Mutating a nanobody against a UPF0122 protein

The target is UPF0122 protein DEW35_01085 from an Oscillospiraceae bacterium: MAEKNLLLGSLNDVYGEFLSDKQRRIVSAYYDEDLSLAEIAENENITRQAVLDLIKRASAKLNGLEKKYGYLDKFLSLKALSEKVKSGDKTALRKMLDIIDDI

The starting binder is a nanobody: QVQLVESGGGLVQAGDSLRLSCAASGRTKNSYYIGWFRQALGKEREFVAVIHIITDETYYTDSVKGRFTISRDNAKNTVYLQMNSLKPEDTAVYYCARRHIVFYSGGAPADLVDYWGQGTQVTVSS

Predicted starting complex, target first:
Amino acid sequence: MAEKNLLLGSLNDVYGEFLSDKQRRIVSAYYDEDLSLAEIAENENITRQAVLDLIKRASAKLNGLEKKYGYLDKFLSLKALSEKVKSGDKTALRKMLDIIDDI
Amino acid sequence: QVQLVESGGGLVQAGDSLRLSCAASGRTKNSYYIGWFRQALGKEREFVAVIHIITDETYYTDSVKGRFTISRDNAKNTVYLQMNSLKPEDTAVYYCARRHIVFYSGGAPADLVDYWGQGTQVTVSS
């Protein structure tokens, strides 16, 4: 079984408003709710292949949005760096400012 | 224009060390990951290692953990792959790769790479 891309649930949280309601729902079902392609196909009354095709298209769009904007990576990096600042790592503050300048 | 230029490949014997370099030029606002993929003859490109050029977080495929170390030089925009305890199965063309997203449980697929270098051959004889 191919391993699921666990970041696609997070990309859907950030960018899901750019997907159709159906795509957003199916991505959440697959990556957040851990439903199988067959279970999703039954719930949506479509074929397993149609579910897989929708996931592939939605994944490509979510990855394209992250390529263009980079917001998920920036948010995660800023969160990790802020913890280092709280623990006294002064170099982490400059790194946070560098990321913010790219926003 | 983003460019990635690899160097440091060559022919070595099993157990030897080799260091690859990737000189990265050009700026993107969103592609903070630079690293390495490799392709053995007749096989798909596979992920090897990557570093986040702001946070310095690193990730490795399982088969190279403990033997390979990825690092970078902030002043030179250069990423290095130090390859120790080389094995014949490490023989491949090694590609520098730059991308906006890198971490998935179980590795990172090649189709998410934004920019590729030209590749450098590493051959490890037994």

The site is largely helical. Binder loops CDR1 and CDR2 face the target's Asp73, Lys74, Lys95, Ile99 and Asp102, while CDR3 meets Leu7, Asn63, Glu66 and Lys67. Numbering is sequential along each chain.

All structures and binding outcomes here are computed, not measured. Each mutant is compared with the template, the best design so far. Mutated residues are the binder's, and their partners are the target's.

Q: CDR3 takes phenylalanine in place of His100, leucine in place of Ile101 and isoleucine in place of Ala110. His100 touches Glu66 and Lys67 and hydrogen-bonds to the Asn63 and Lys67 backbone, Ile101 meets Leu7, and Ala110 has no partner. Tighter, looser or the same?

A: Tighter, by prediction, and this becomes the template. Leu101 rests against Glu66, while Phe100 and Ile110 find no stable partner. The binder's Tyr32 now reaches Ile99, so the loops may sit better overall, but no single mutation can claim the gain.

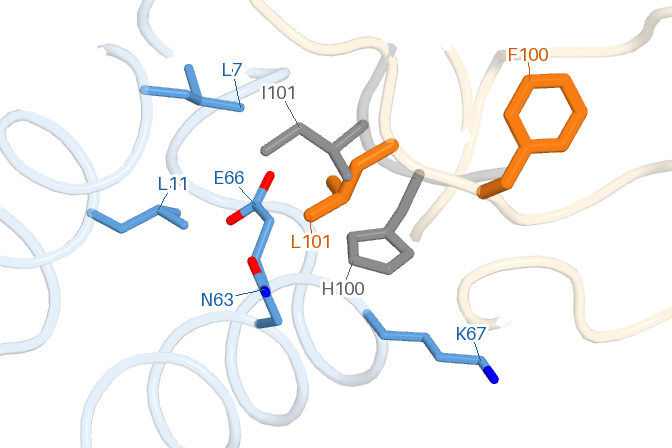
Phenylalanine in place of His100 and leucine in place of Ile101 near Leu7, Glu66 and Lys67, with old side chains gray, new ones orange and target residues blue. These views use one predicted model apiece and draw its polar contacts as dashes; the text counts only contacts that most of the models share.

Q: What do arginine in place of Lys29, valine in place of Tyr32 and valine in place of Phe103 do? In CDR1, Lys29 contacts Lys74 and Asp102, and Tyr32 lies against Lys74, Ile99 and Asp102, hydrogen-bonding to the last. Phe103 touches Asn5.

A: They greatly weaken predicted binding. No reliable pose emerges, so any explanation is tentative, but valine has neither tyrosine's reach nor its hydroxyl.

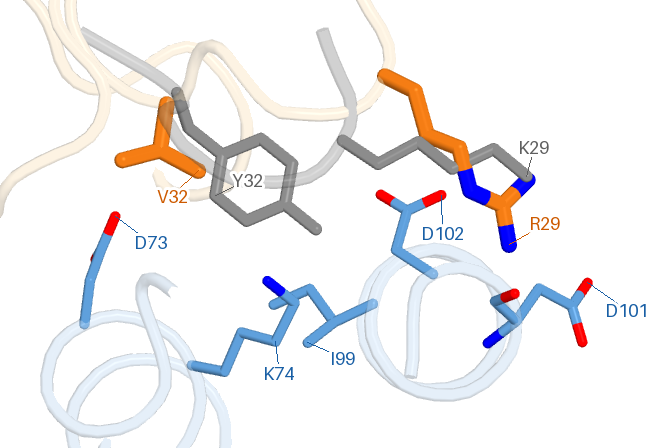
Arginine in place of Lys29 and valine in place of Tyr32, overlaid on the template's pose near Lys74, Ile99 and Asp102.

Q: Will isoleucine in place of Tyr32, with tyrosine in place of CDR3's Asp114, engage the target more strongly? Tyr32 bonds to Asp102, and Asp114 forms a salt bridge with Lys67.

A: No, far less strongly in the model, again without a trustworthy pose. Isoleucine cannot supply that hydrogen bond, nor tyrosine that charge, and either loss could matter.

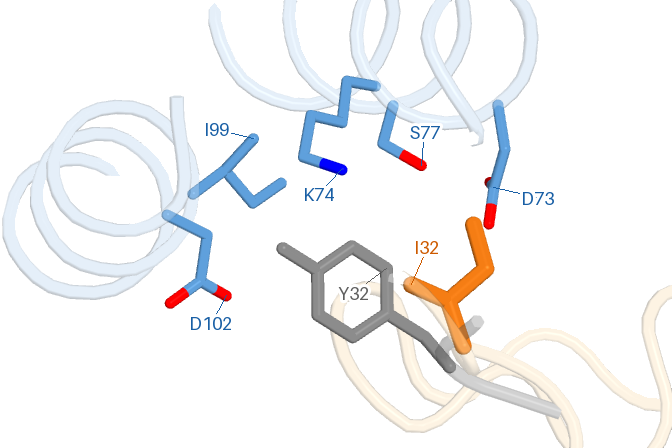
Isoleucine in place of Tyr32, overlaid on the template's pose near Lys74, Ile99 and Asp102.

Q: Suppose the template acquires phenylalanine in place of Tyr32, the Asp102 partner, and methionine in place of Phe103, which touches Asn5. Which way does binding move?

A: Sharply downward, the model predicts, and the pose is uncertain. Phenylalanine keeps the ring and lacks only the hydroxyl, which casts suspicion on the lost Asp102 bond, though Met103 may contribute.

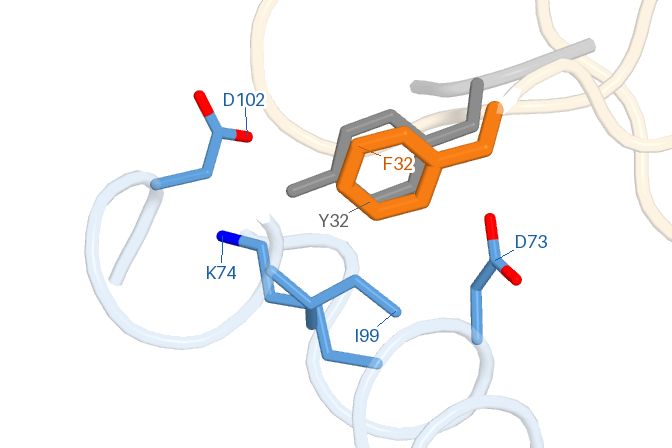
Phenylalanine in place of Tyr32, near Lys74, Ile99 and Asp102.

Q: What is the verdict on glutamate in place of Asp56 and leucine in place of Tyr104? CDR2's Asp56 forms a salt bridge with Lys95, and CDR3's Tyr104 grazes Leu7.

A: Predicted binding is about the same, so the template stays. Glu56 only brushes Lys95, while Leu104 settles against Leu7. Better hydrophobic contact may offset the lost charge pair, or neither may matter much.

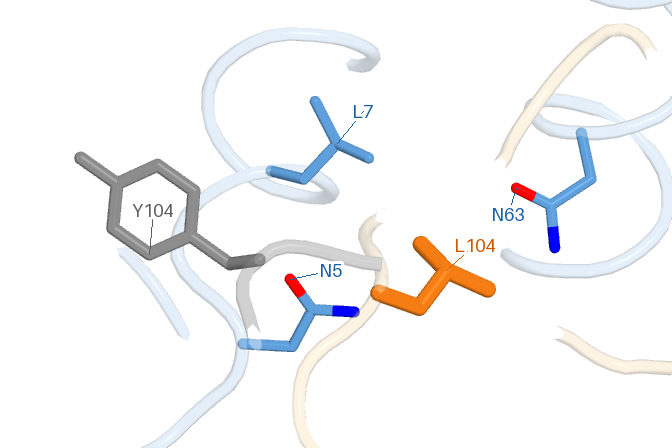
Leucine in place of Tyr104 near Asn5, Leu7 and Asn63, with the template overlaid on the mutant's pose.

Q: What happens with valine in place of Ile54 and threonine in place of Val102? CDR2's Ile54 leans on Lys95 and Ile99, and Val102 skims Leu7.

A: Predicted binding weakens. Val54 keeps both partners and adds a backbone hydrogen bond to Lys95, and Thr102 meets Leu7. Valine may bury less surface, and the binder's framework Arg72 now lies near Lys95, where like charges could repel.

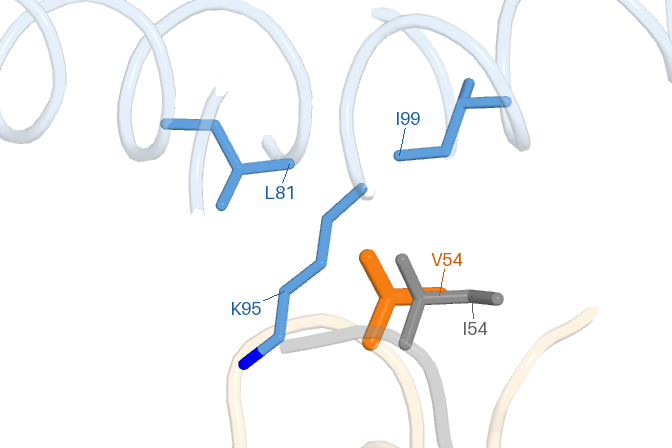
Valine in place of Ile54, near Leu81, Lys95 and Ile99.

Q: Ile54 touches Lys95 and Ile99, and CDR3's Leu112 touches Asn63. Will tyrosine in place of Ile54 and phenylalanine in place of Leu112 bind more strongly?

A: Yes, the model says, and both enter the template. Each keeps its partners, with Tyr54 adding Asp98 and Phe112 adding Lys67. The broad rings plausibly cover more helical surface, though their shares cannot be separated.

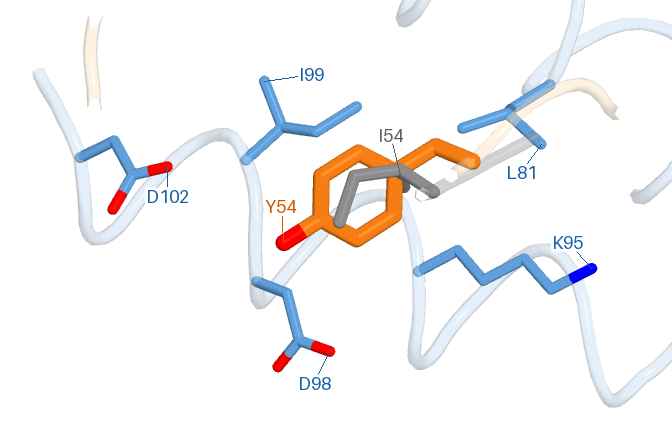
Tyrosine in place of Ile54, near Lys95, Asp98 and Ile99.

Q: Where does binding go with glutamine in place of Tyr32, tryptophan in place of Tyr54 and lysine in place of Ser105? Tyr32 contacts Asp73, Lys74, Ile99 and Asp102, Tyr54 covers Lys95, Asp98 and Ile99, and CDR3's Ser105 touches Glu3.

A: Steeply downward, by prediction. Gln32 holds only Asp73, Trp54 moves toward Lys74 and Asp102, and Lys105 has no lasting partner. The binder's Lys29 and Asn30 also lose backbone hydrogen bonds, suggesting that Tyr32 helps seat CDR1.

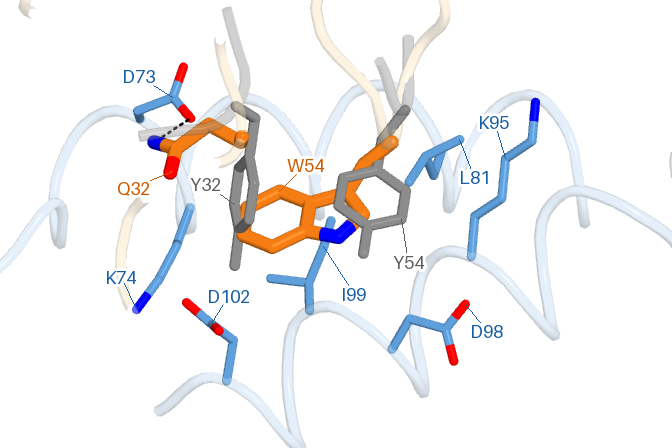
Tryptophan in place of Tyr54 and glutamine in place of Tyr32, near Asp73, Lys74, Ile99 and Asp102.

Q: Phe103 now touches Asn63, and Ser105 touches Glu3. Is methionine in place of Phe103, with threonine in place of Ser105, tighter, looser or the same?

A: About the same in the model, and neither is kept. Met103 loses contact, and Thr105 just grazes Asn5, Leu8 and Asn63. Methionine seems tolerable here, which points toward Phe32 as the cause of the earlier steep drop.

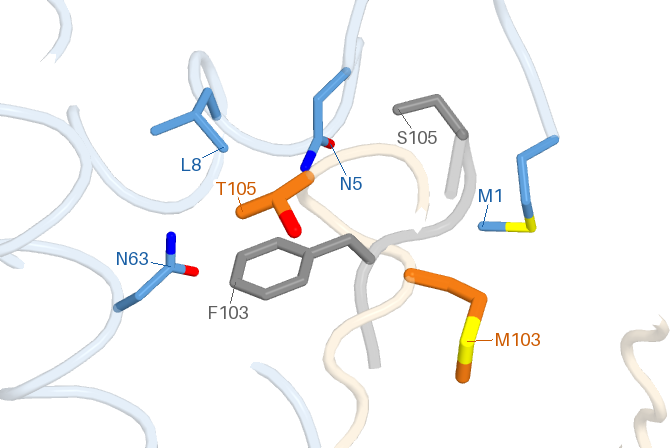
Threonine in place of Ser105 and methionine in place of Phe103 near Asn5, Leu8 and Asn63, with the template overlaid on the mutant's pose.

Q: What does methionine in place of Arg99 do alongside threonine in place of Ser105? CDR3's Arg99 brushes Lys67, and Ser105 touches Glu3.

A: The pair strengthens predicted binding and joins the template. Met99 has no steady partner, Thr105 hydrogen-bonds to Glu3, and the binder's Phe100 gains contact with Lys67. Since Thr105 brought no gain alongside Met103, removing a positive charge near Lys67 may be what helps.

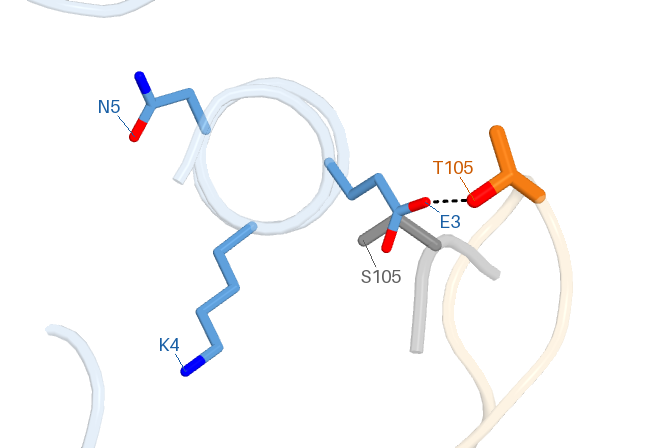
Threonine in place of Ser105, near Glu3, Lys4 and Asn5.

Q: Will leucine in place of Arg27, glutamine in place of Leu101 and isoleucine in place of Phe112 improve the grip? CDR1's Arg27 forms a salt bridge with Asp102, Leu101 touches Leu7 and Glu66, and Phe112 touches Leu7 and Asn63.

A: No, the predicted grip is weaker. Leu27 and Ile112 lose their partners, and Gln101 hydrogen-bonds to Asn63. The binder's Phe103 also leaves Leu7, so a polar bond apparently does not repay the lost hydrophobic cover.

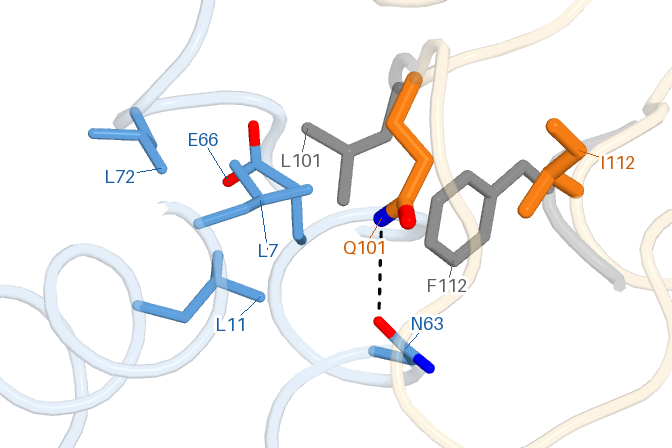
Glutamine in place of Leu101 and isoleucine in place of Phe112, near Leu7, Asn63 and Glu66.

Q: Imagine glycine in place of Arg27 and arginine in place of Tyr104. Arg27 pairs with Asp102, while Tyr104 now lies against Leu6, Leu7 and Leu76 and hydrogen-bonds to Ser10. Which way does binding move?

A: Probably nowhere, by prediction, and the template stands. Gly27 touches nothing consistently, and Arg104 only skims Leu76. The binder's Tyr33 gains a hydrogen bond to Asp73, but the contacts hardly explain why so much loss costs so little.

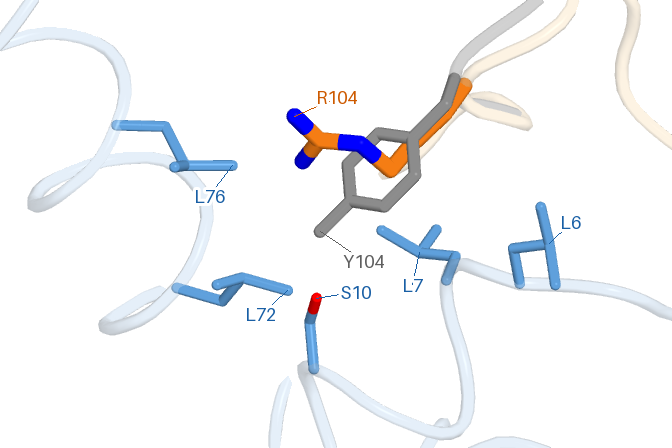
Arginine in place of Tyr104, near Leu6, Leu7, Ser10 and Leu76.

Q: What is the verdict on arginine in place of Tyr54 and valine in place of Phe103? Tyr54 covers Lys95, Asp98 and Ile99, with a backbone bond to Lys95, and Phe103 rests on Leu7.

A: Looser, in the model. Arg54 keeps Ile99 and forms a salt bridge with Asp102, while the binder's Arg27 loses its own. Val103 merely grazes Asn5 and Leu7. Trading one charge pair for another probably leaves the lost ring contacts uncompensated.

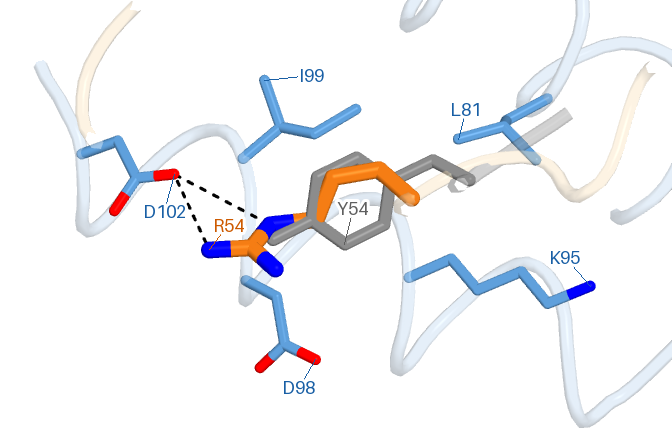
Arginine in place of Tyr54, near Lys95, Asp98, Ile99 and Asp102.

Q: What do tyrosine in place of Asn30 and serine in place of Phe112 do? CDR1's Asn30 hydrogen-bonds to Lys74 and the Lys67 and Lys68 backbone, and touches Tyr69 and Gly70. Phe112 meets Leu7 and Asn63.

A: They weaken predicted binding. Tyr30 keeps only Tyr69, Ser112 loses contact, and the binder's Leu101 and Phe103 leave Leu7. A bulky ring likely cannot copy asparagine's compact bonding at this helix end, and serine offers little hydrophobic surface.

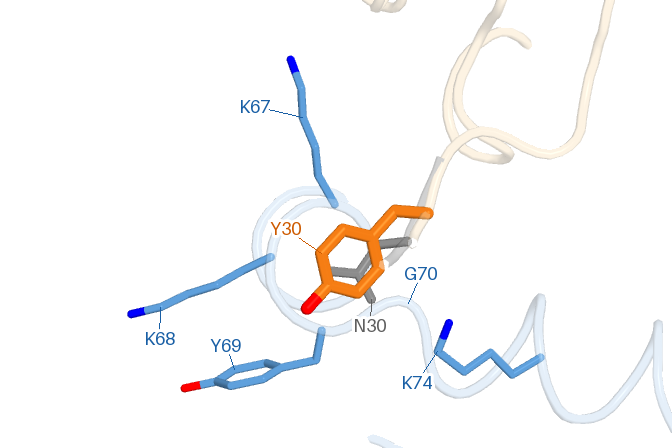
Tyrosine in place of Asn30, near Lys67, Lys68, Tyr69 and Lys74.

Q: Will tryptophan in place of Tyr54 and phenylalanine in place of Tyr104 bind more strongly? Tyr54 spans Lys95, Asp98 and Ile99, and Tyr104 meets Leu6, Leu7, Ser10 and Leu76.

A: No, about as strongly by prediction, so neither is adopted. Trp54 keeps Ile99 and the backbone bond to Lys95, while Phe104 has only a backbone bond to Asn5. Tryptophan seems acceptable, so its earlier companions, Gln32 and Lys105, look the likelier causes of that decline.

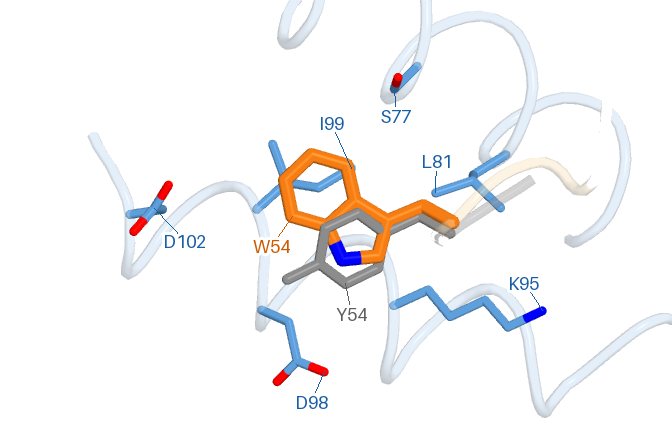
Tryptophan in place of Tyr54, near Lys95, Asp98 and Ile99.

Q: Suppose the template acquires proline in place of Tyr33, valine in place of Phe100 and threonine in place of Leu101. CDR1's Tyr33 grazes Asp73, Phe100 covers Asn63, Glu66 and Lys67, and Leu101 touches Leu7 and Glu66. Where does binding go?

A: Far downward, the model predicts, and the binder shifts position. Pro33 still grazes Asp73, Val100 keeps only Lys67, and Thr101 hydrogen-bonds to Glu66 but leaves Leu7. CDR1 loses bonds to Lys68, Lys74 and Asp102. Smaller CDR3 side chains or proline's backbone constraint could be responsible.

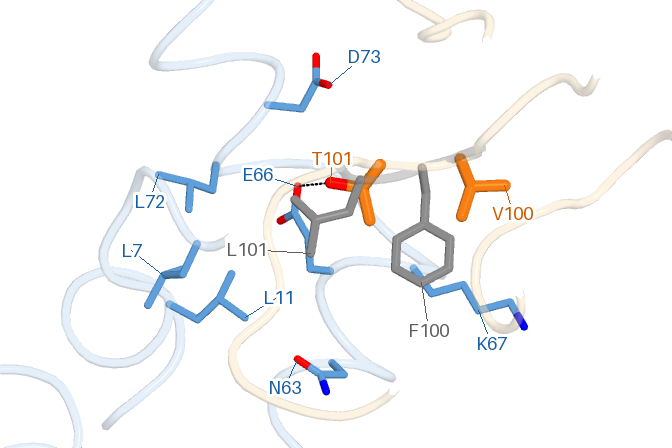
Threonine in place of Leu101 and valine in place of Phe100, near Leu7, Asn63, Glu66 and Lys67.

The best design carries Tyr54, Met99, Phe100, Leu101, Thr105, Ile110 and Phe112. It is predicted to bind far better than the start, with moderate confidence in its modelled interface: QVQLVESGGGLVQAGDSLRLSCAASGRTKNSYYIGWFRQALGKEREFVAVIHIYTDETYYTDSVKGRFTISRDNAKNTVYLQMNSLKPEDTAVYYCARMFLVFYTGGAPIDFVDYWGQGTQVTVSS

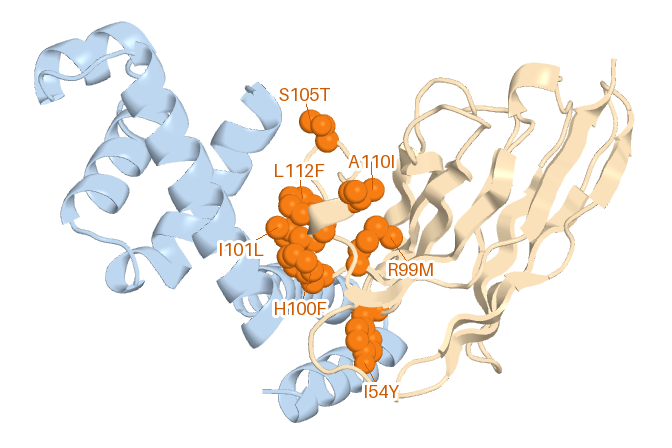
The final complex, with the target pale blue, the binder pale orange and the changed side chains as orange spheres.

What does this target want? In CDR1, the predictions favor Tyr32, with its ring against the target's Lys74 and Ile99 and its hydroxyl at Asp102. Every mutant that replaces it fares far worse, although none changes it alone. They also favor Asn30 bonding to the target's backbone. In CDR2, they favor an aromatic at binder position 54, over the target's Lys95 and Ile99.

In CDR3, they favor large hydrophobic side chains at 100, 101 and 112, against the target's Leu7 and Asn63 to Lys67. More tentatively, they favor an uncharged residue at 99, Thr105 beside the target's Glu3, and keeping Asp114 for the target's Lys67. Binder positions 27 and 104 appear more forgiving. The changes to avoid are replacing Tyr32 and trading the CDR3 hydrophobic residues for small or polar ones, even when a new hydrogen bond results.